# Minibinder designs against molybdopterin synthase sulfur carrier subunit

The target is the molybdopterin synthase sulfur carrier subunit from Candidatus Hadarchaeia.

Target sequence: MKIKVTFYTRLKEFTGEAQTTVELEENGTVLDLMKKLAEKYGKPFEEYVLDPNQGIKPYIKVVAKAPATGEKLKDGSSVSILLDTDAFLKGRKEVEIYPIIGGG

Starting binder sequence: GLEVELELKNGSVVVVREGITLVLKSASKGDLFFVFAKNDRVFIEEVDEDFNSIFEEVSPERLREIAREELVPN

All structures, and all effects of mutations on binding, are computed rather than measured.

Design 1. F51M is predicted to improve binding. In binder strand 6, F51 lies against target Y8, T9 and Y98 and makes a backbone hydrogen bond with I101. Methionine gives up that bond and Y8 but adds target P99 and I100, suggesting that a flexible hydrophobic chain follows this surface better than a rigid ring. This design becomes the parent sequence.

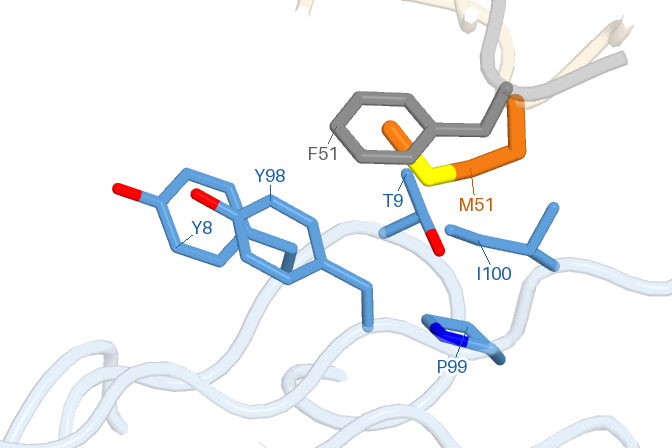
F51M beside target Y8, T9, Y98, P99 and I100, with the old side chain gray, the new one orange and target residues blue. The close-ups each come from a single predicted structure, whose polar contacts are dashed; the discussion ignores those that don't recur across predictions.

Design 2. L22M, S53A and F55T are predicted to be tolerated together. In binder strand 3, M22 rests on target V79, where leucine only grazes V79 to I81. In strand 6, A53 replaces serine's hydrogen bond to target G102 with backbone bonds to I101 and G103, while neither residue at position 55 makes lasting contact. With no net gain, the parent sequence stays.

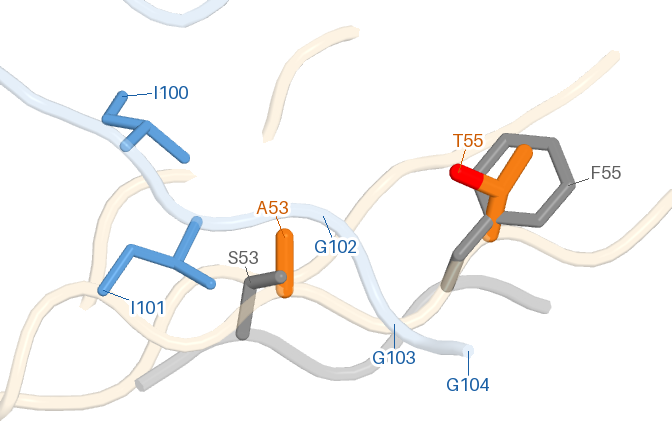
S53A and F55T beside target I100 to G104.

Design 3. With E49K, predicted binding is essentially unchanged. Either residue in this binder loop only brushes target T9, which may be why reversing the charge matters so little. The mutation is not kept.

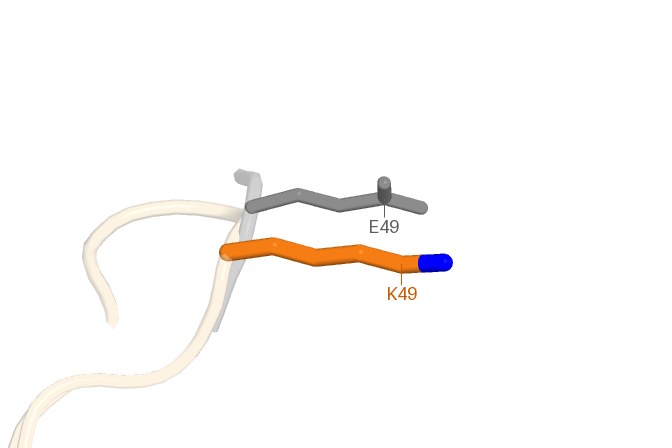
E49K, with no target residue near enough to draw.

Design 4. The combination of V13I, F34M and F55A is predicted to be neutral. Binder residue 13 trades a faint contact with target L73 for a backbone hydrogen bond to D75, and A55 skims target G103 and G104. In binder strand 4, F34 meets target K61, V63, L82 and I100; methionine holds only the last two, but may preserve enough hydrophobic contact. None is carried forward.

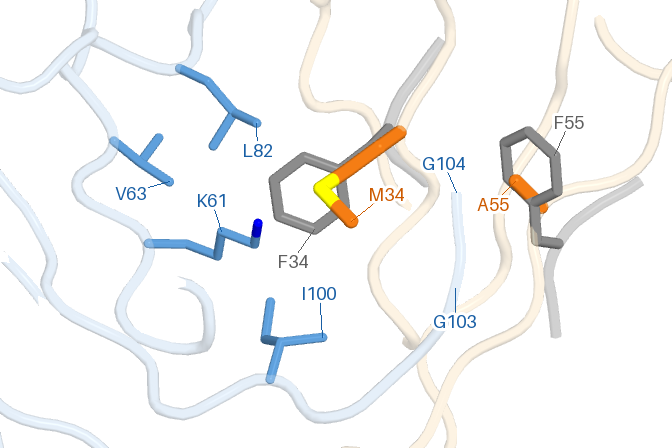
F34M and F55A with target K61, V63, L82, I100, G103 and G104.

Design 5. V13F, V23T and L24V give a far poorer predicted binder, whose placement on the target is uncertain. In the parent sequence, V23 pairs its backbone with target S80 and nestles among V63, S80, I81 and L82, whereas binder V13 and L24 make little or no contact. A threonine hydroxyl in that largely nonpolar site is a plausible cause, though its effect is not isolated. All three are dropped.

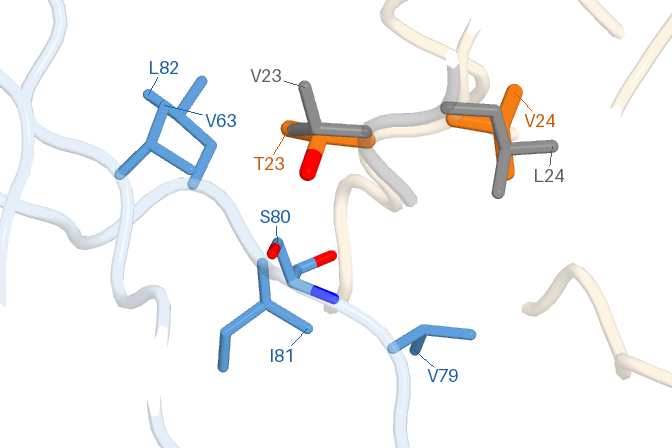
V23T and L24V near target V63 and V79 to L82.

Design 6. V47L is predicted to be tolerated. This strand 5 side chain shifts from target I100 to Y98. Binder E45 gains a salt bridge with target K61, and binder M51 gains contact with target I101 and a backbone bond to G102, but binder F34 loses target I100. The changes appear to cancel, and V47 stays.

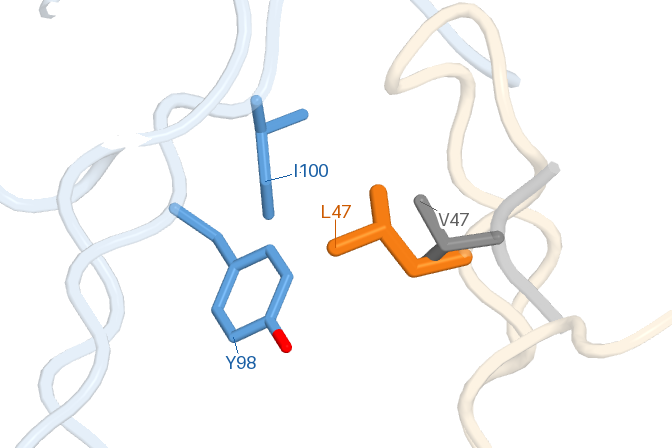
V47L beside target Y98 and I100.

Design 7. F34Y is predicted to destabilize the complex severely. Tyrosine retains target K61, L82 and I100 and loses only V63, so the contacts hardly explain the size of the effect. Its hydroxyl may be costly to bury beside hydrophobic side chains. The parent sequence keeps F34.

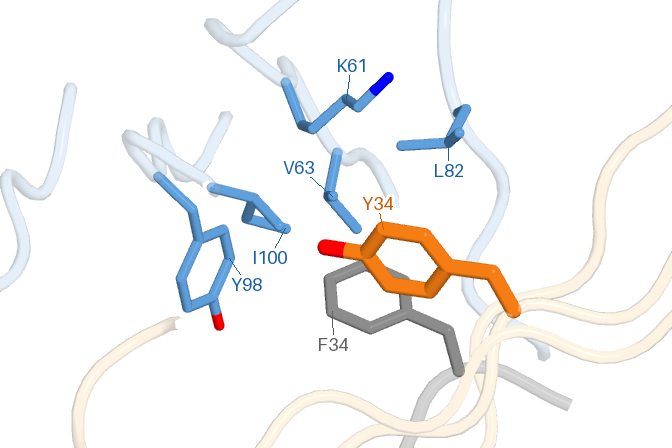
F34Y among target K61, V63, L82, Y98 and I100.

Design 8. Predicted binding is weaker with M51V. Valine still meets target T9, P99 and I100 and forms a backbone bond with I101, but loses Y98. The shorter, branched side chain probably cannot span the patch as methionine does, and M51 is retained.

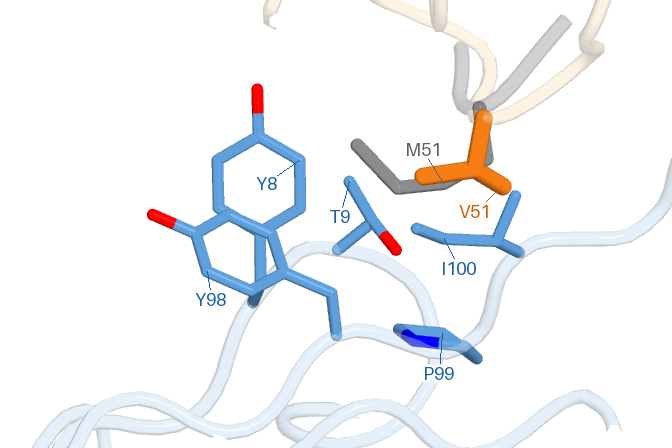
M51V with target Y8, T9, Y98, P99 and I100.

Design 9. F34Q is predicted to be highly damaging. Glutamine stays against target K61 but loses V63, L82 and I100, all three of phenylalanine's hydrophobic partners. As with tyrosine, a polar group seems ill suited to this site. The mutation is discarded.

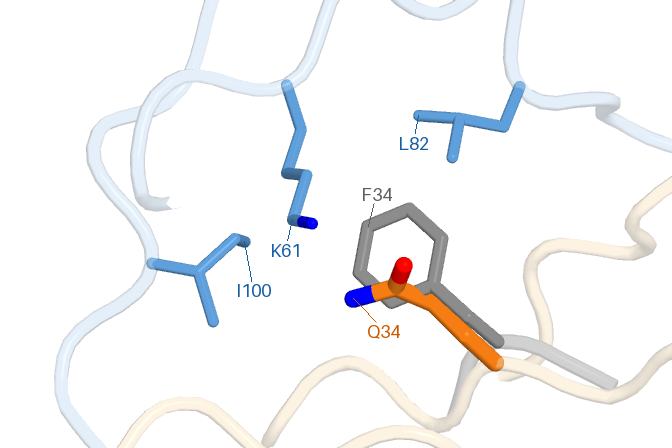
F34Q near target K61, L82 and I100, with the old binder superimposed on the new pose.

Design 10. V14I leaves predicted binding about the same. This residue in binder strand 2 moves from target L73 to E71, apparently an even exchange. The parent sequence is unchanged.

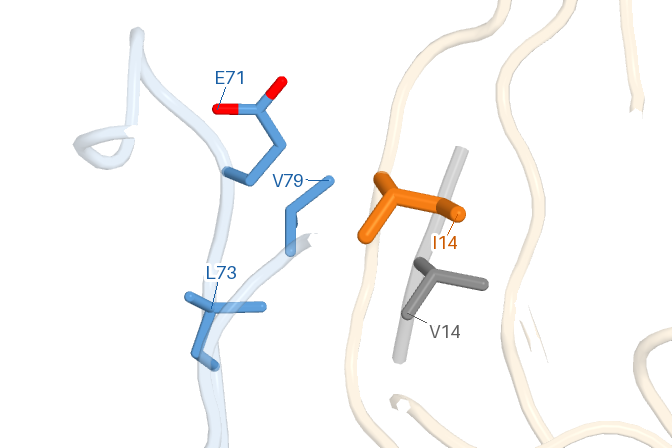
V14I near target E71, L73 and V79.

Design 11. V14A is predicted to impair binding. Alanine loses valine's contact with target L73 and scarcely reaches E71, while binder F34 comes away from target L82. A methyl group may be too small to keep this part of the binder seated, so the mutation is dropped.

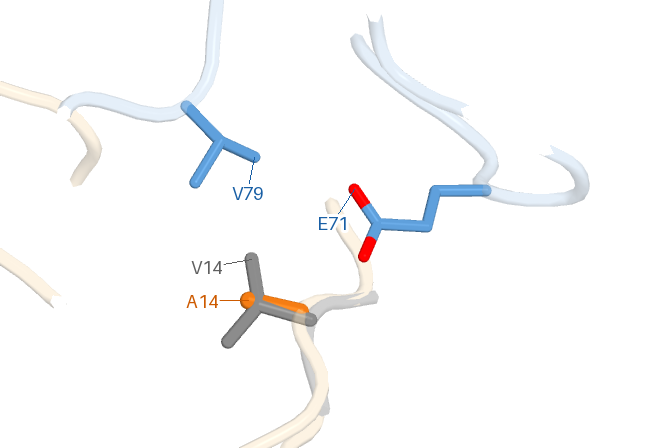
V14A near target E71 and V79, with the old binder overlaid on the new pose.

Design 12. With V13I, T21H and S53G, predicted binding is much weaker. Binder residue 13 loses its slight contact with target L73, while H21 keeps threonine's packing and backbone bond with target L82. Binder G53 bonds to the backbone of target I101 instead of G102, and binder I20 loses target I81. That loss or a strand loosened by glycine could be responsible, but the two cannot be separated. The parent sequence stays.

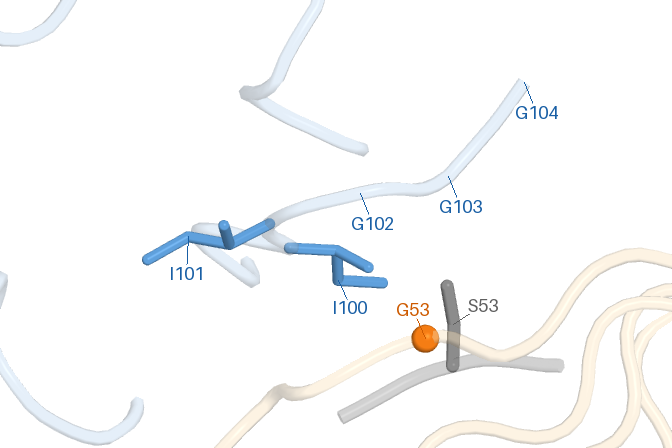
S53G alongside target I100 to G104.

Design 13. L22F is predicted to be advantageous. Leucine only skims target V79, S80 and I81, whereas phenylalanine sits firmly against E71, V79 and I81. The larger ring likely fills space over the two hydrophobic residues. This design becomes the parent sequence, now carrying F51M and L22F.

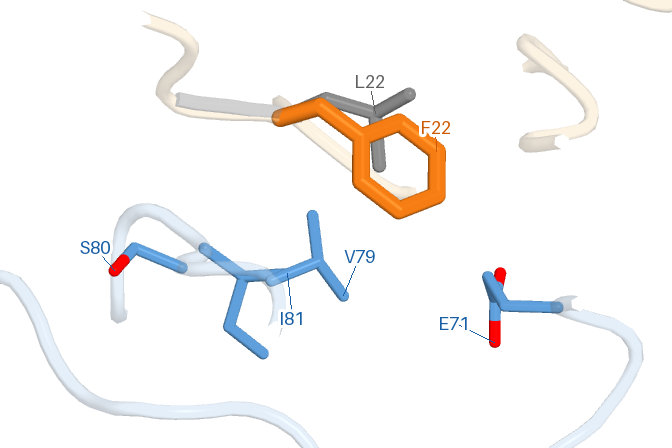
L22F with target E71, V79, S80 and I81, the old binder superimposed on the new pose.

Design 14. Together, N10Y, F34M and V47L are predicted to impair binding greatly. Y10 loses the binder loop's hydrogen bond to target S77, M34 retains only target L82, and L47 stays on target I100. Binder residues 12 to 14 lose hydrogen bonds to target K74 and K72 and contact with E71, although binder N74 gains a bond to target S80. Earlier designs tolerate F34M and V47L, which points to N10Y or to the combination. None is kept.

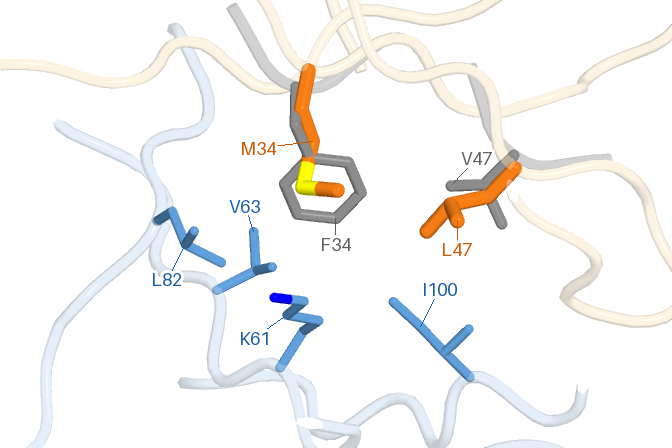
F34M and V47L near target K61, V63, L82 and I100.

Design 15. F22W makes a poorer predicted binder. Tryptophan keeps target V79 and I81 but loses E71, and binder S12, V13 and V14 lose interactions with target K74, K72 and E71, respectively. The bulkier ring may push binder strand 2 away from this target loop. F22 remains.

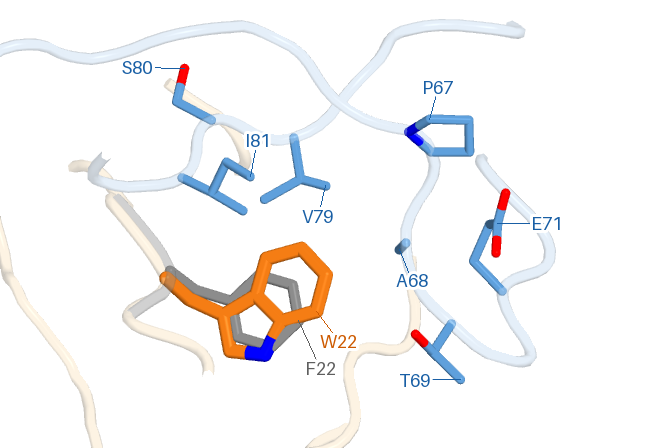
F22W beside target P67 to T69, E71 and V79 to I81.

Design 16. V14I, D31L and F55I are jointly predicted to stabilize the complex. Binder I55 lies against the target's terminal G103 and G104, where phenylalanine has no lasting contact. I14 exchanges target E71 for a light touch on V79, binder residue 31 has no steady partner before or after, and binder F34 loses target K61. The new terminal contact may explain the gain, but no design isolates it. All three mutations enter the parent sequence.

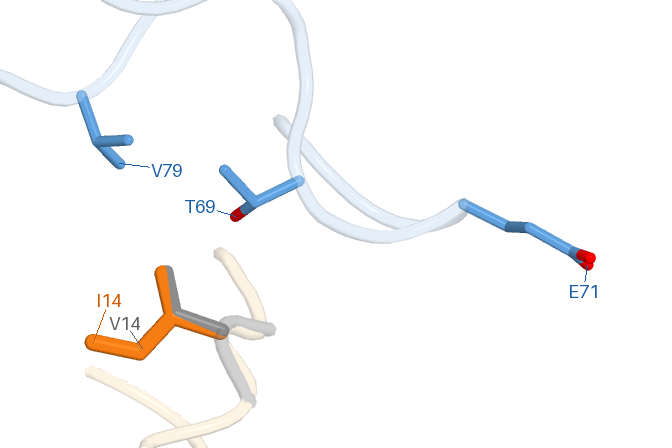
V14I near target T69, E71 and V79.

Design 17. N10L, E45W and I55V are predicted to be damaging in combination. W45 leans on target K61, I100 and G104, where glutamate only brushes I100, G102 and G103. Binder M51 also gains target P99, and binder S53 a bond to target G102. However, V55 keeps only a trace of contact with target G104, and both binder residue 10's light contact and S12's hydrogen bond with target K74 disappear. The losses seem to outweigh the gains, and the parent sequence stands.

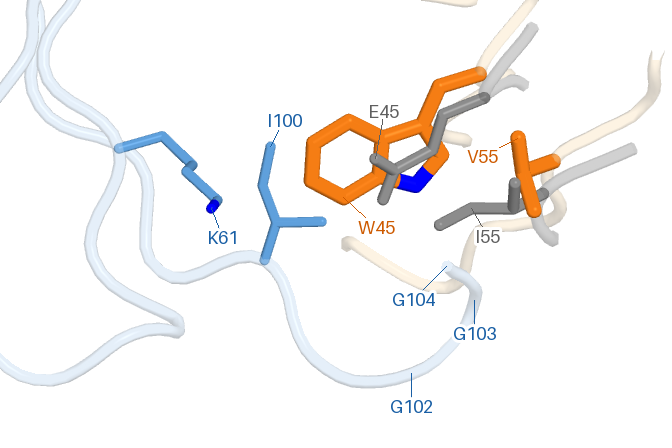
E45W and I55V with target K61, I100 and G102 to G104.

The best overall is design 16, which carries V14I, L22F, D31L, F51M and F55I. It is a far better predicted binder than the starting sequence, and its interface is modelled with confidence.

Final binder sequence: GLEVELELKNGSVIVVREGITFVLKSASKGLLFFVFAKNDRVFIEEVDEDMNSIIEEVSPERLREIAREELVPN

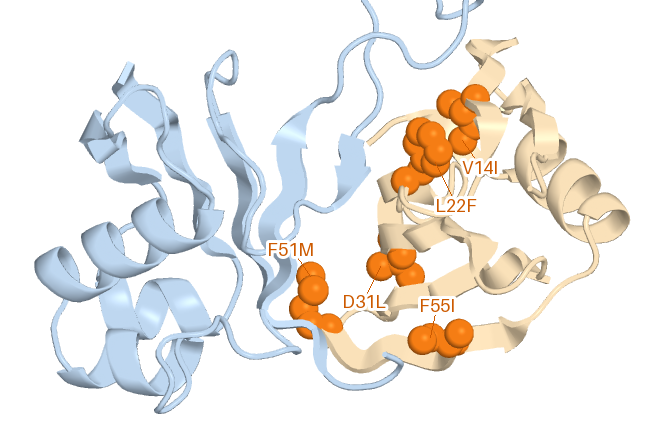
The final complex, with the target pale blue, the binder pale orange and side chains that differ from the start as orange spheres.

The predictions favor a binder that pairs its backbone with two stretches of the target and covers both with hydrophobic side chains. At the first, binder T21 and V23 hydrogen-bond to target L82 and S80, while binder I20, F22 and V23 cover target V63, V79, I81 and L82. Phenylalanine suits position 22 better than leucine or tryptophan. Nearby, binder S12 holds target L73 and K74, and position 14 prefers valine or isoleucine to alanine.

At the second stretch, target Y98 to G104, binder M51 and S53 supply backbone bonds, with L32, F34 and V47 adding hydrophobic contact. The predictions favor flexible methionine at 51, nonpolar phenylalanine at 34 and, less certainly, isoleucine at 55. They argue against polar groups at 34 and shortening residue 51 to valine. Combined mutations also suggest caution with threonine at 23, histidine at 21, glycine at 53, tryptophan at 45 and hydrophobic replacements for N10.